# Mutating a nanobody against a Bacteroidaceae antitoxin

The starting design was a nanobody (VHH) modelled against a largely helical surface of an antitoxin from Bacteroidaceae. All structures and outcomes here are computed estimates that only experiments could confirm.

Target sequence: MRSISNEQIVDMLRFVERQTVFVLETTADVKTYHDFLTNMSGMVLFNSTCMCLQTIGETIRQVDDLTAGNLFARYPSTPWKQIIGMRNIISHEYLSVDTELVFDITREELAPLLADLRRVLADIDNAT

Starting nanobody: QVQLVESGGGMVQPGGSLRLSCAASGFTFSDYVMSWVRRAPGKGPEWVSYITKAGSFKLYADSVKGRFTISRDNAKNTLYLQMNSLKPEDTALYYCARTSIFYRGNAYWGQGTQVTVSS

Predicted complex (target, then binder):
Amino acid sequence: MRSISNEQIVDMLRFVERQTVFVLETTADVKTYHDFLTNMSGMVLFNSTCMCLQTIGETIRQVDDLTAGNLFARYPSTPWKQIIGMRNIISHEYLSVDTELVFDITREELAPLLADLRRVLADIDNAT
Amino acid sequence: QVQLVESGGGMVQPGGSLRLSCAASGFTFSDYVMSWVRRAPGKGPEWVSYITKAGSFKLYADSVKGRFTISRDNAKNTLYLQMNSLKPEDTALYYCARTSIFYRGNAYWGQGTQVTVSS
């Protein structure tokens, strides 16, 4: 696996951080998974949320590949494999994407992911 | 205050079936994702299955896929695991867990129910 500059890795991780914040903020008022289906704005938000979640998983996969697994191995408490796999669950099932699954991800998984991303970014900043 | 009580374990022959139950109390059961986790003798915890709050999506470990079925009855505050085609390697203490899909380390756990599959 070829290594790439720390600047490129940081840029990708900051992009994931911004996407994670975007989903958390835009879904803050979603009360149940049914809200994704009851009107046009909910359906647009659902599509945006699905696209962002796929992008988060795929970008994290790319960082893992570019760092040959060495970066994320330093953070074993973070479920990197499951987060990367999120892109497959959503994209593979796109025609029948489960709105409850997407909603549960936004409520249960993104806040701890954001905290972990910020820790990784802070550690990289301190090492430079 | 959170209580999870598993039951339905026992001894069965290979190829047999068991249905595990988990009675939940001390929290609003329907507000939480639930999982089954097992611990074989001398091994660490192995995630088995996950079910969403309303039960619309279910996920299984590869080792049990096609043989086990997770379900929930939110009106009865009960989680279930139907285990078919049991194998000796399914022998373990089975736990009901209140957990999340990816960040599973902060789960509340029950006391477990023993499943023993022996020839």

Residues are numbered sequentially along each chain, not by an antibody scheme. In the nanobody's CDR2 loop, Thr52, Lys53, Ala54 and Ser56 hydrogen-bonded to target Glu100, and Lys53 formed salt bridges with target Asp104 and Glu108. Val33 of CDR1 also touched target Asp104. In CDR3, Ile101, Phe102 and Tyr103 bonded to target Glu109 through their backbone and laid their side chains against the helices.

Each mutant was built from, and compared with, the best design up to that point, called the working design.

## Phe102 to Leu

Phe102 in CDR3 lay against target Pro79, Gln82, Met86, Ile105 and Glu109. With leucine there, the mutant scored above the start and became the working design.

Leu102 traded target Pro79 and Ile105 for Ile83 and kept the backbone bond to Glu109. Elsewhere, binder Thr52 reached target Leu101, binder Leu59 met target Ile89, and binder Ser100 bonded to Glu109. The smaller, branched side chain may have let both loops settle better.

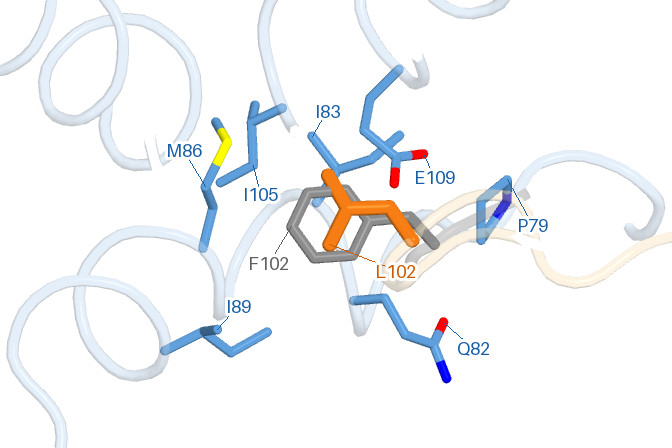
Phe102 (gray) to Leu (orange), with target residues in blue, including Gln82, Ile83 and Met86. The close-ups each come from a single predicted structure, whose polar contacts are dashed; the text counts only contacts that most of the models share.

## Phe57 to Tyr

By now Phe57 in CDR2 touched target Ile89, Asp98 and Leu101. Tyrosine, which adds a hydroxyl, scored below the working design.

The ring lost target Ile89, as did binder Ile101, and other CDR2 contacts dropped away. A polar tip may sit awkwardly on this partly hydrophobic patch.

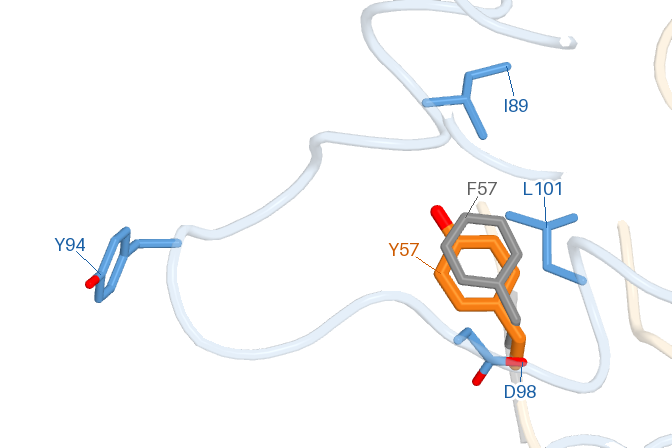
Phe57 to Tyr, beside target Ile89, Tyr94, Asp98 and Leu101.

## Ile101 to Leu

Binder Ile101 rested on target Ile89 and bonded through its backbone to Glu109. Its isomer leucine scored far below the working design.

No reliable binding arrangement was predicted. Moving the side-chain branch may have disturbed CDR3 in this particular sequence background.

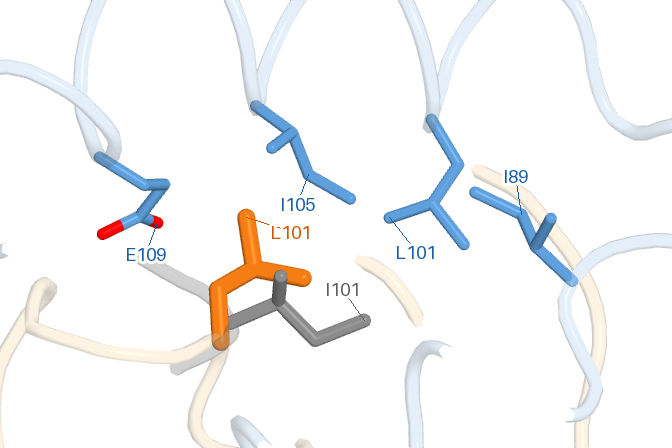
Ile101 to Leu, near target Ile89, Leu101, Ile105 and Glu109.

## Asp31 to Ser

Asp31 in CDR1 had no lasting contact with the target. The serine mutant scored below the working design.

Ser31 found no partner either, while binder Ala54 lost target Tyr33, and binder Leu59 and Ile101 lost target Ile89. The local contacts did not explain these distant effects.

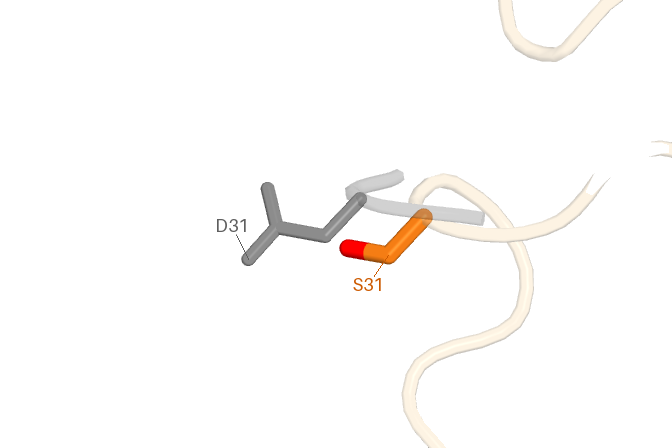
Asp31 to Ser, with no target residue near enough to draw.

## Tyr50 to Trp and Leu102 to Asn

Tyr50 in CDR2 only grazed target Leu101 and Asp104, whereas binder Leu102 nestled against target Gln82, Ile83, Met86 and Glu109. Together the mutations scored far below the working design.

The nanobody could not be placed with confidence. A polar amide on a hydrophobic patch or a bulkier ring at position 50 could each have been responsible.

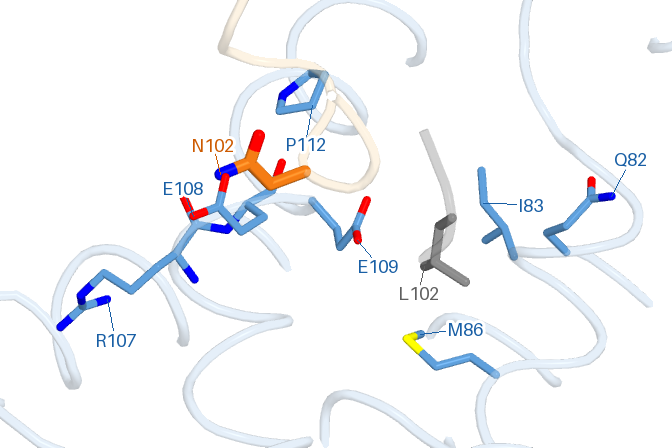
Leu102 to Asn, overlaid on the earlier pose near target Gln82, Ile83, Met86 and Glu109.

## Val33 to Met

Binder Val33 sat against target Asp104. Lengthening it to methionine gave a mutant that scored far below the working design.

The predicted complex was too uncertain to interpret. There may be little room for a long side chain beside this acidic stretch of helix.

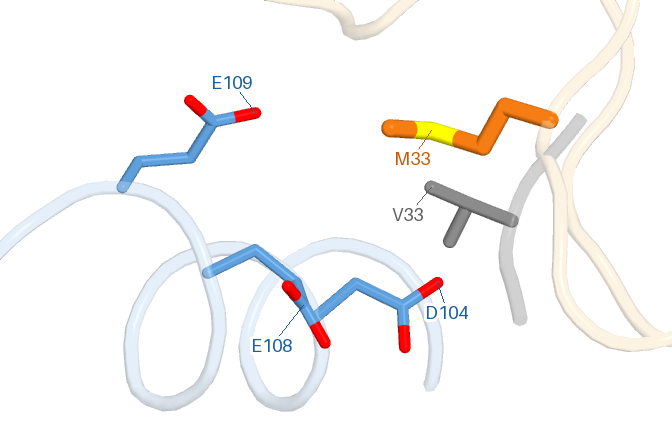
Val33 to Met, facing target Asp104, Glu108 and Glu109.

## Ile101 to Leu and Leu102 to Gly

These CDR3 neighbours both bonded to target Glu109, and between them they covered target Gln82, Ile83, Met86 and Ile89. The double mutant scored far below the working design.

No dependable pose emerged. Glycine removes a hydrophobic side chain and loosens the backbone, but Ile101 to Leu had fared similarly alone, so glycine's share was unclear.

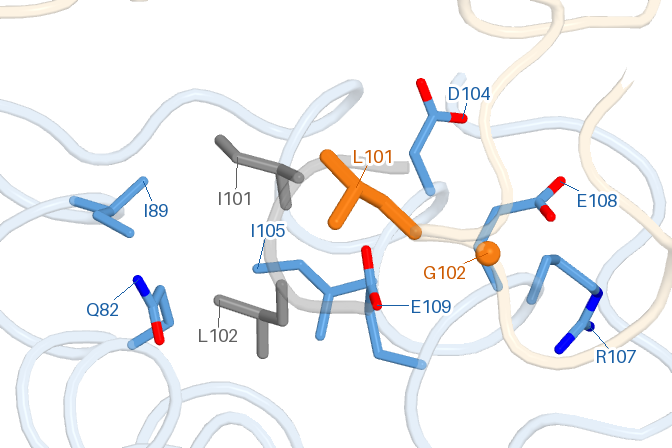
Ile101 to Leu and Leu102 to Gly, overlaid on the earlier pose near target Gln82, Ile89 and Glu109.

## Tyr50 to Lys and Phe57 to Asn

In CDR2, Tyr50 brushed target Leu101 and Asp104, and Phe57 covered target Ile89, Asp98 and Leu101. Replacing both rings with polar side chains scored far below the working design.

The mutant's placement was uncertain. Losing the hydrophobic cover of Phe57 is a plausible cause, although neither mutation was tested alone.

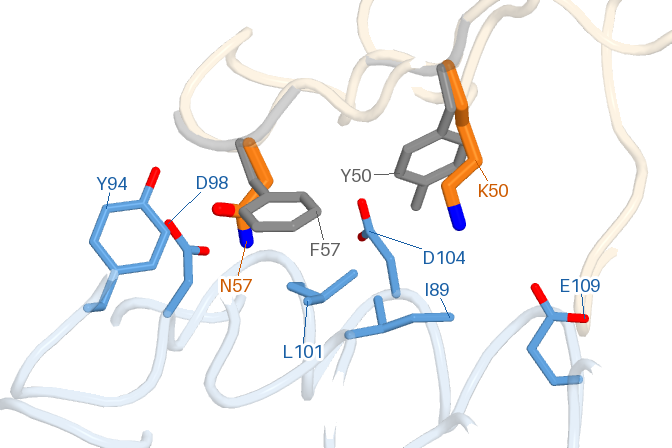
Tyr50 to Lys and Phe57 to Asn, overlaid on the earlier pose near target Ile89, Asp98, Leu101 and Asp104.

## Val33 to Gly

This mutation removed the CDR1 side chain that touched target Asp104. It scored above the working design and was carried forward.

Gly33 made no persistent contact. Binder Ile101 moved from target Ile89 to target Leu101, which binder Thr52 released. Removing bulk may have given the neighbouring loops room to adjust, which can be worth more than a direct contact.

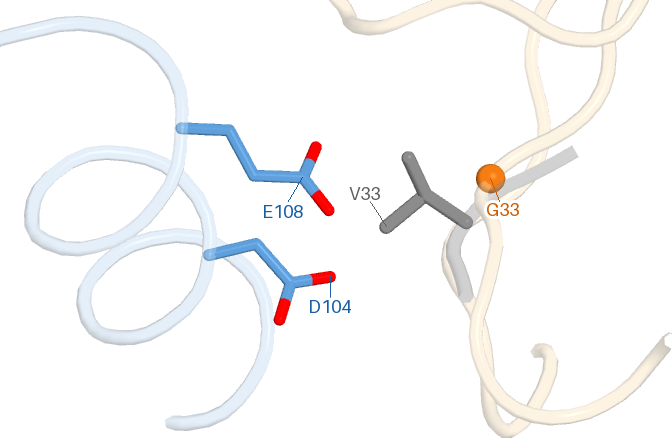
Val33 to Gly, facing target Asp104 and Glu108.

## Thr99 to Ser and Ile101 to Leu

In CDR3, Thr99 had no regular target partner, while Ile101 touched target Leu101 and bonded to Glu109. The pair scored above the working design, and both were kept.

Ser99 stayed off the target. Binder Leu101 retained the backbone bond but left target Leu101, which binder Thr52 regained. Since the same leucine had been costly earlier, the smaller Gly33, Ser99 or both may have helped accommodate it. A mutation's effect can depend on its surroundings.

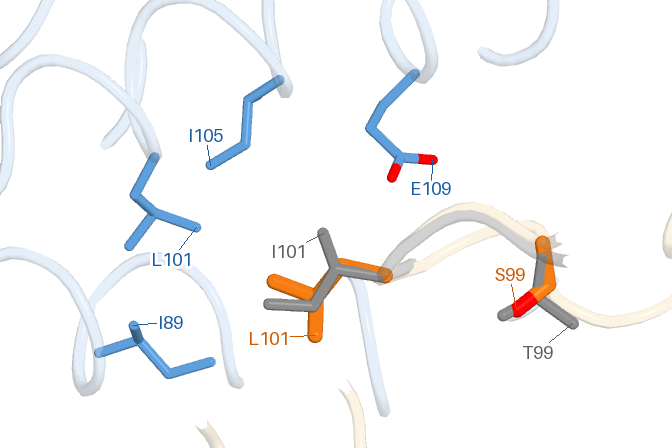
Thr99 to Ser and Ile101 to Leu, near target Ile89, Leu101, Ile105 and Glu109.

## Ser100 to Asn

Ser100 in CDR3 leaned on target Glu108 and hydrogen-bonded to Glu109. Asparagine here scored below the working design.

The nanobody adopted a different pose, with Asn100 only skimming target Leu101 and Asp104. The amide apparently could not reproduce serine's fit beside the glutamates.

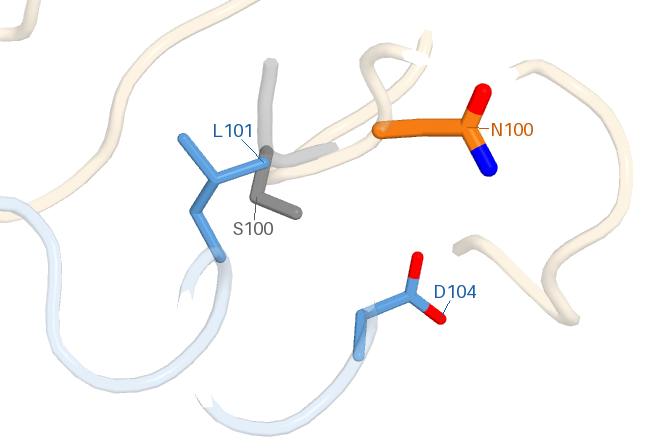
Ser100 to Asn near target Leu101 and Asp104, with the old binder overlaid on the new pose.

## Ser100 to Lys and Tyr103 to Leu

Binder Ser100 engaged target Glu108 and Glu109. Nearby, binder Tyr103 lay among target Pro79, Ile83, Pro112 and Leu113, hydrogen-bonding to Asp116 and the Leu113 backbone. This mutant scored far below the working design.

In a changed pose, Lys100 had no stable partner. Leu103 touched target Gln82, Ile83 and Glu109 but no longer reached Leu113 or Asp116. Losing tyrosine's ring and hydroxyl probably mattered, though the lysine may have contributed.

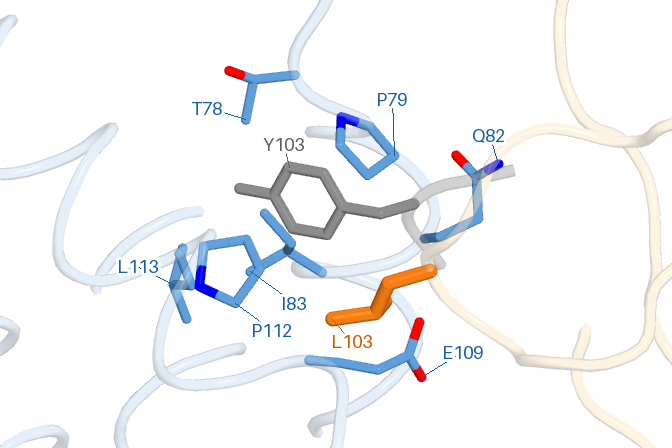
Tyr103 to Leu, among target Pro79, Gln82, Ile83, Pro112 and Leu113.

## Thr52 to Lys

Thr52 in CDR2 hydrogen-bonded to target Glu100 and touched target Leu101. The lysine mutant scored far below the working design.

Lys52 formed a salt bridge with Glu100, but binder Lys53 lost its backbone bond to that residue and its packing against target Asp104 and Glu108. The new charge pair seemingly could not repay disrupting a network built around a short side chain.

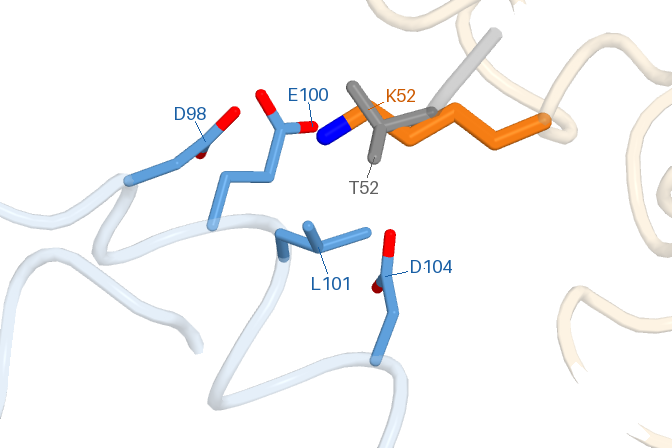
Thr52 to Lys, beside target Asp98, Glu100, Leu101 and Asp104.

## Ser100 to Tyr

An aromatic ring replaced the CDR3 serine that contacted target Glu108 and Glu109. The result scored below the working design.

The pose shifted, Tyr100 made only glancing contact with Glu109, and CDR2 lost packing against target Tyr33, Glu100 and Glu108. The rigid ring may have nudged the nanobody out of position.

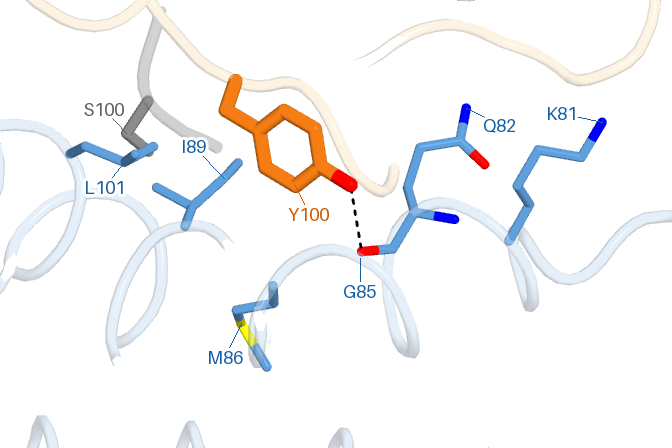
Ser100 to Tyr near target Gln82, Met86 and Ile89, with the old binder overlaid on the new pose.

## Gly33 to Lys

Binder Gly33 had no consistent contact with the target. With lysine in its place, the mutant scored far below the working design.

Lys33 touched target Asp104 and formed a salt bridge with Glu108, and binder Leu101 gained hydrophobic contacts. However, CDR2 lost packing against target Tyr33, Glu100 and Glu108. As with methionine, bulk here seemed costly, even with a complementary charge.

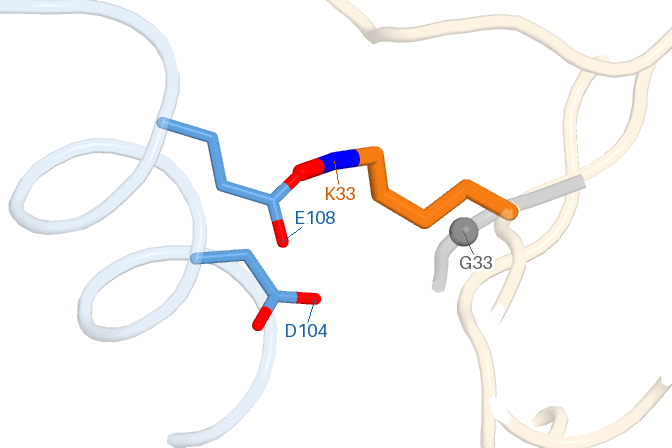
Gly33 to Lys, facing target Asp104 and Glu108.

## Asp31 to Ser and Ser100 to Arg

Binder Asp31 now lightly brushed target Glu108, while binder Ser100 still engaged Glu108 and Glu109. The combination scored above the working design and replaced it.

Arg100 lay along both glutamates and hydrogen-bonded to the Glu108 backbone, while Ser31 remained peripheral. Binder Leu101 gained target Leu101, although CDR2 lost some packing. Flexible, positive arginine plausibly suits this acidic spot, and removing Asp31 may have eased repulsion. Ser31 alone had scored below an earlier design, but neither mutation was isolated in this one.

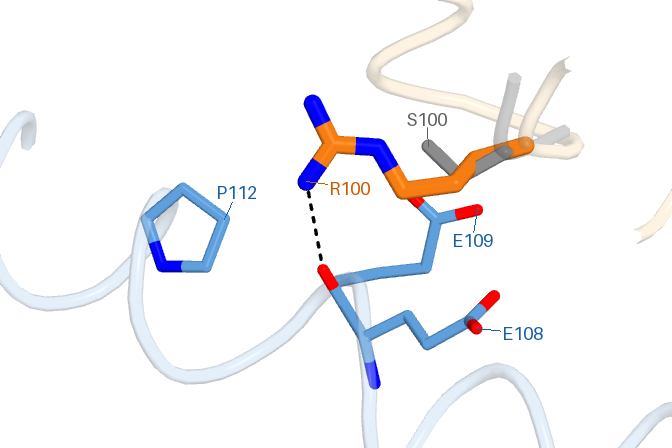
Ser100 to Arg, beside target Glu108, Glu109 and Pro112.

## Arg100 to Thr and Arg104 to Pro

In CDR3, Arg100 lay across target Glu108 and Glu109, and Arg104 just reached target Gln82. Replacing both scored far below the working design.

Thr100 touched Glu108 and bonded to Glu109, much as serine had, and Pro104 had no steady partner. Binder Tyr103 lost its backbone bond to Glu109, and binder Leu101 left target Leu101. Proline may have distorted the loop, but its effect could not be separated from the loss of Arg100.

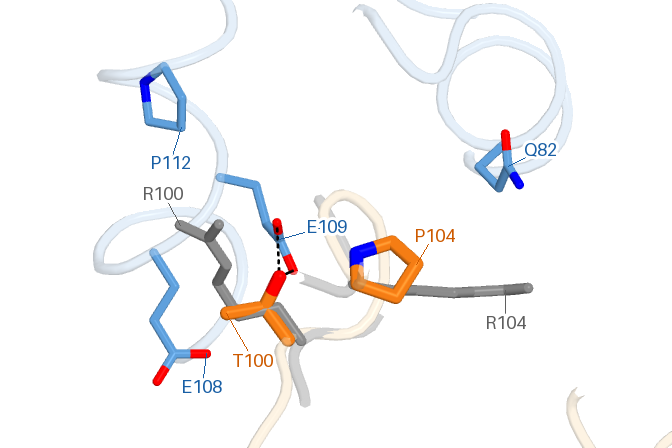
Arg100 to Thr and Arg104 to Pro, near target Gln82, Glu108, Glu109 and Pro112.

## The final design and what this target wants

The best design carried Asp31 to Ser, Val33 to Gly, Thr99 to Ser, Ser100 to Arg, Ile101 to Leu and Phe102 to Leu. It scored far above the start, with a confidently predicted interface.

Final nanobody: QVQLVESGGGMVQPGGSLRLSCAASGFTFSSYGMSWVRRAPGKGPEWVSYITKAGSFKLYADSVKGRFTISRDNAKNTLYLQMNSLKPEDTALYYCARSRLLYRGNAYWGQGTQVTVSS

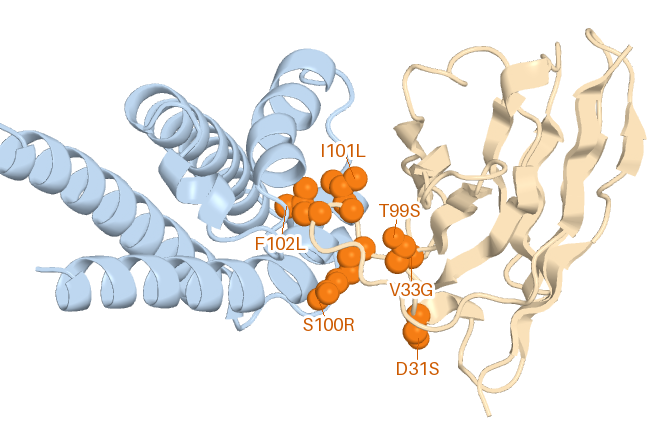
The final complex, with the target pale blue, the binder pale orange and side chains that differ from the start as orange spheres.

The predictions favor an interface carried by CDR2 and CDR3. In CDR2, they favor short hydroxyl side chains at 52 and 56 around target Glu100, lysine at 53 for target Asp104 and Glu108, and hydrophobic Phe57 and Leu59 over target Ile89.

In CDR3, they favor backbone bonds from positions 101 to 103 to target Glu109, leucine at 102 against target Ile83 and Met86, and tyrosine at 103 reaching target Leu113 and Asp116. Arginine at 100 was favored together with Ser31, and leucine at 101 only alongside Gly33 and Ser99.

The predictions disfavor long side chains at binder position 33, lysine at 52, added polarity at 57, and asparagine or tyrosine at 100. Paired mutations also cast doubt on asparagine or glycine at 102, leucine at 103, proline at 104 and replacing Tyr50. Although this site is acidic, new salt bridges did not improve predicted binding where they came with a disturbed CDR2.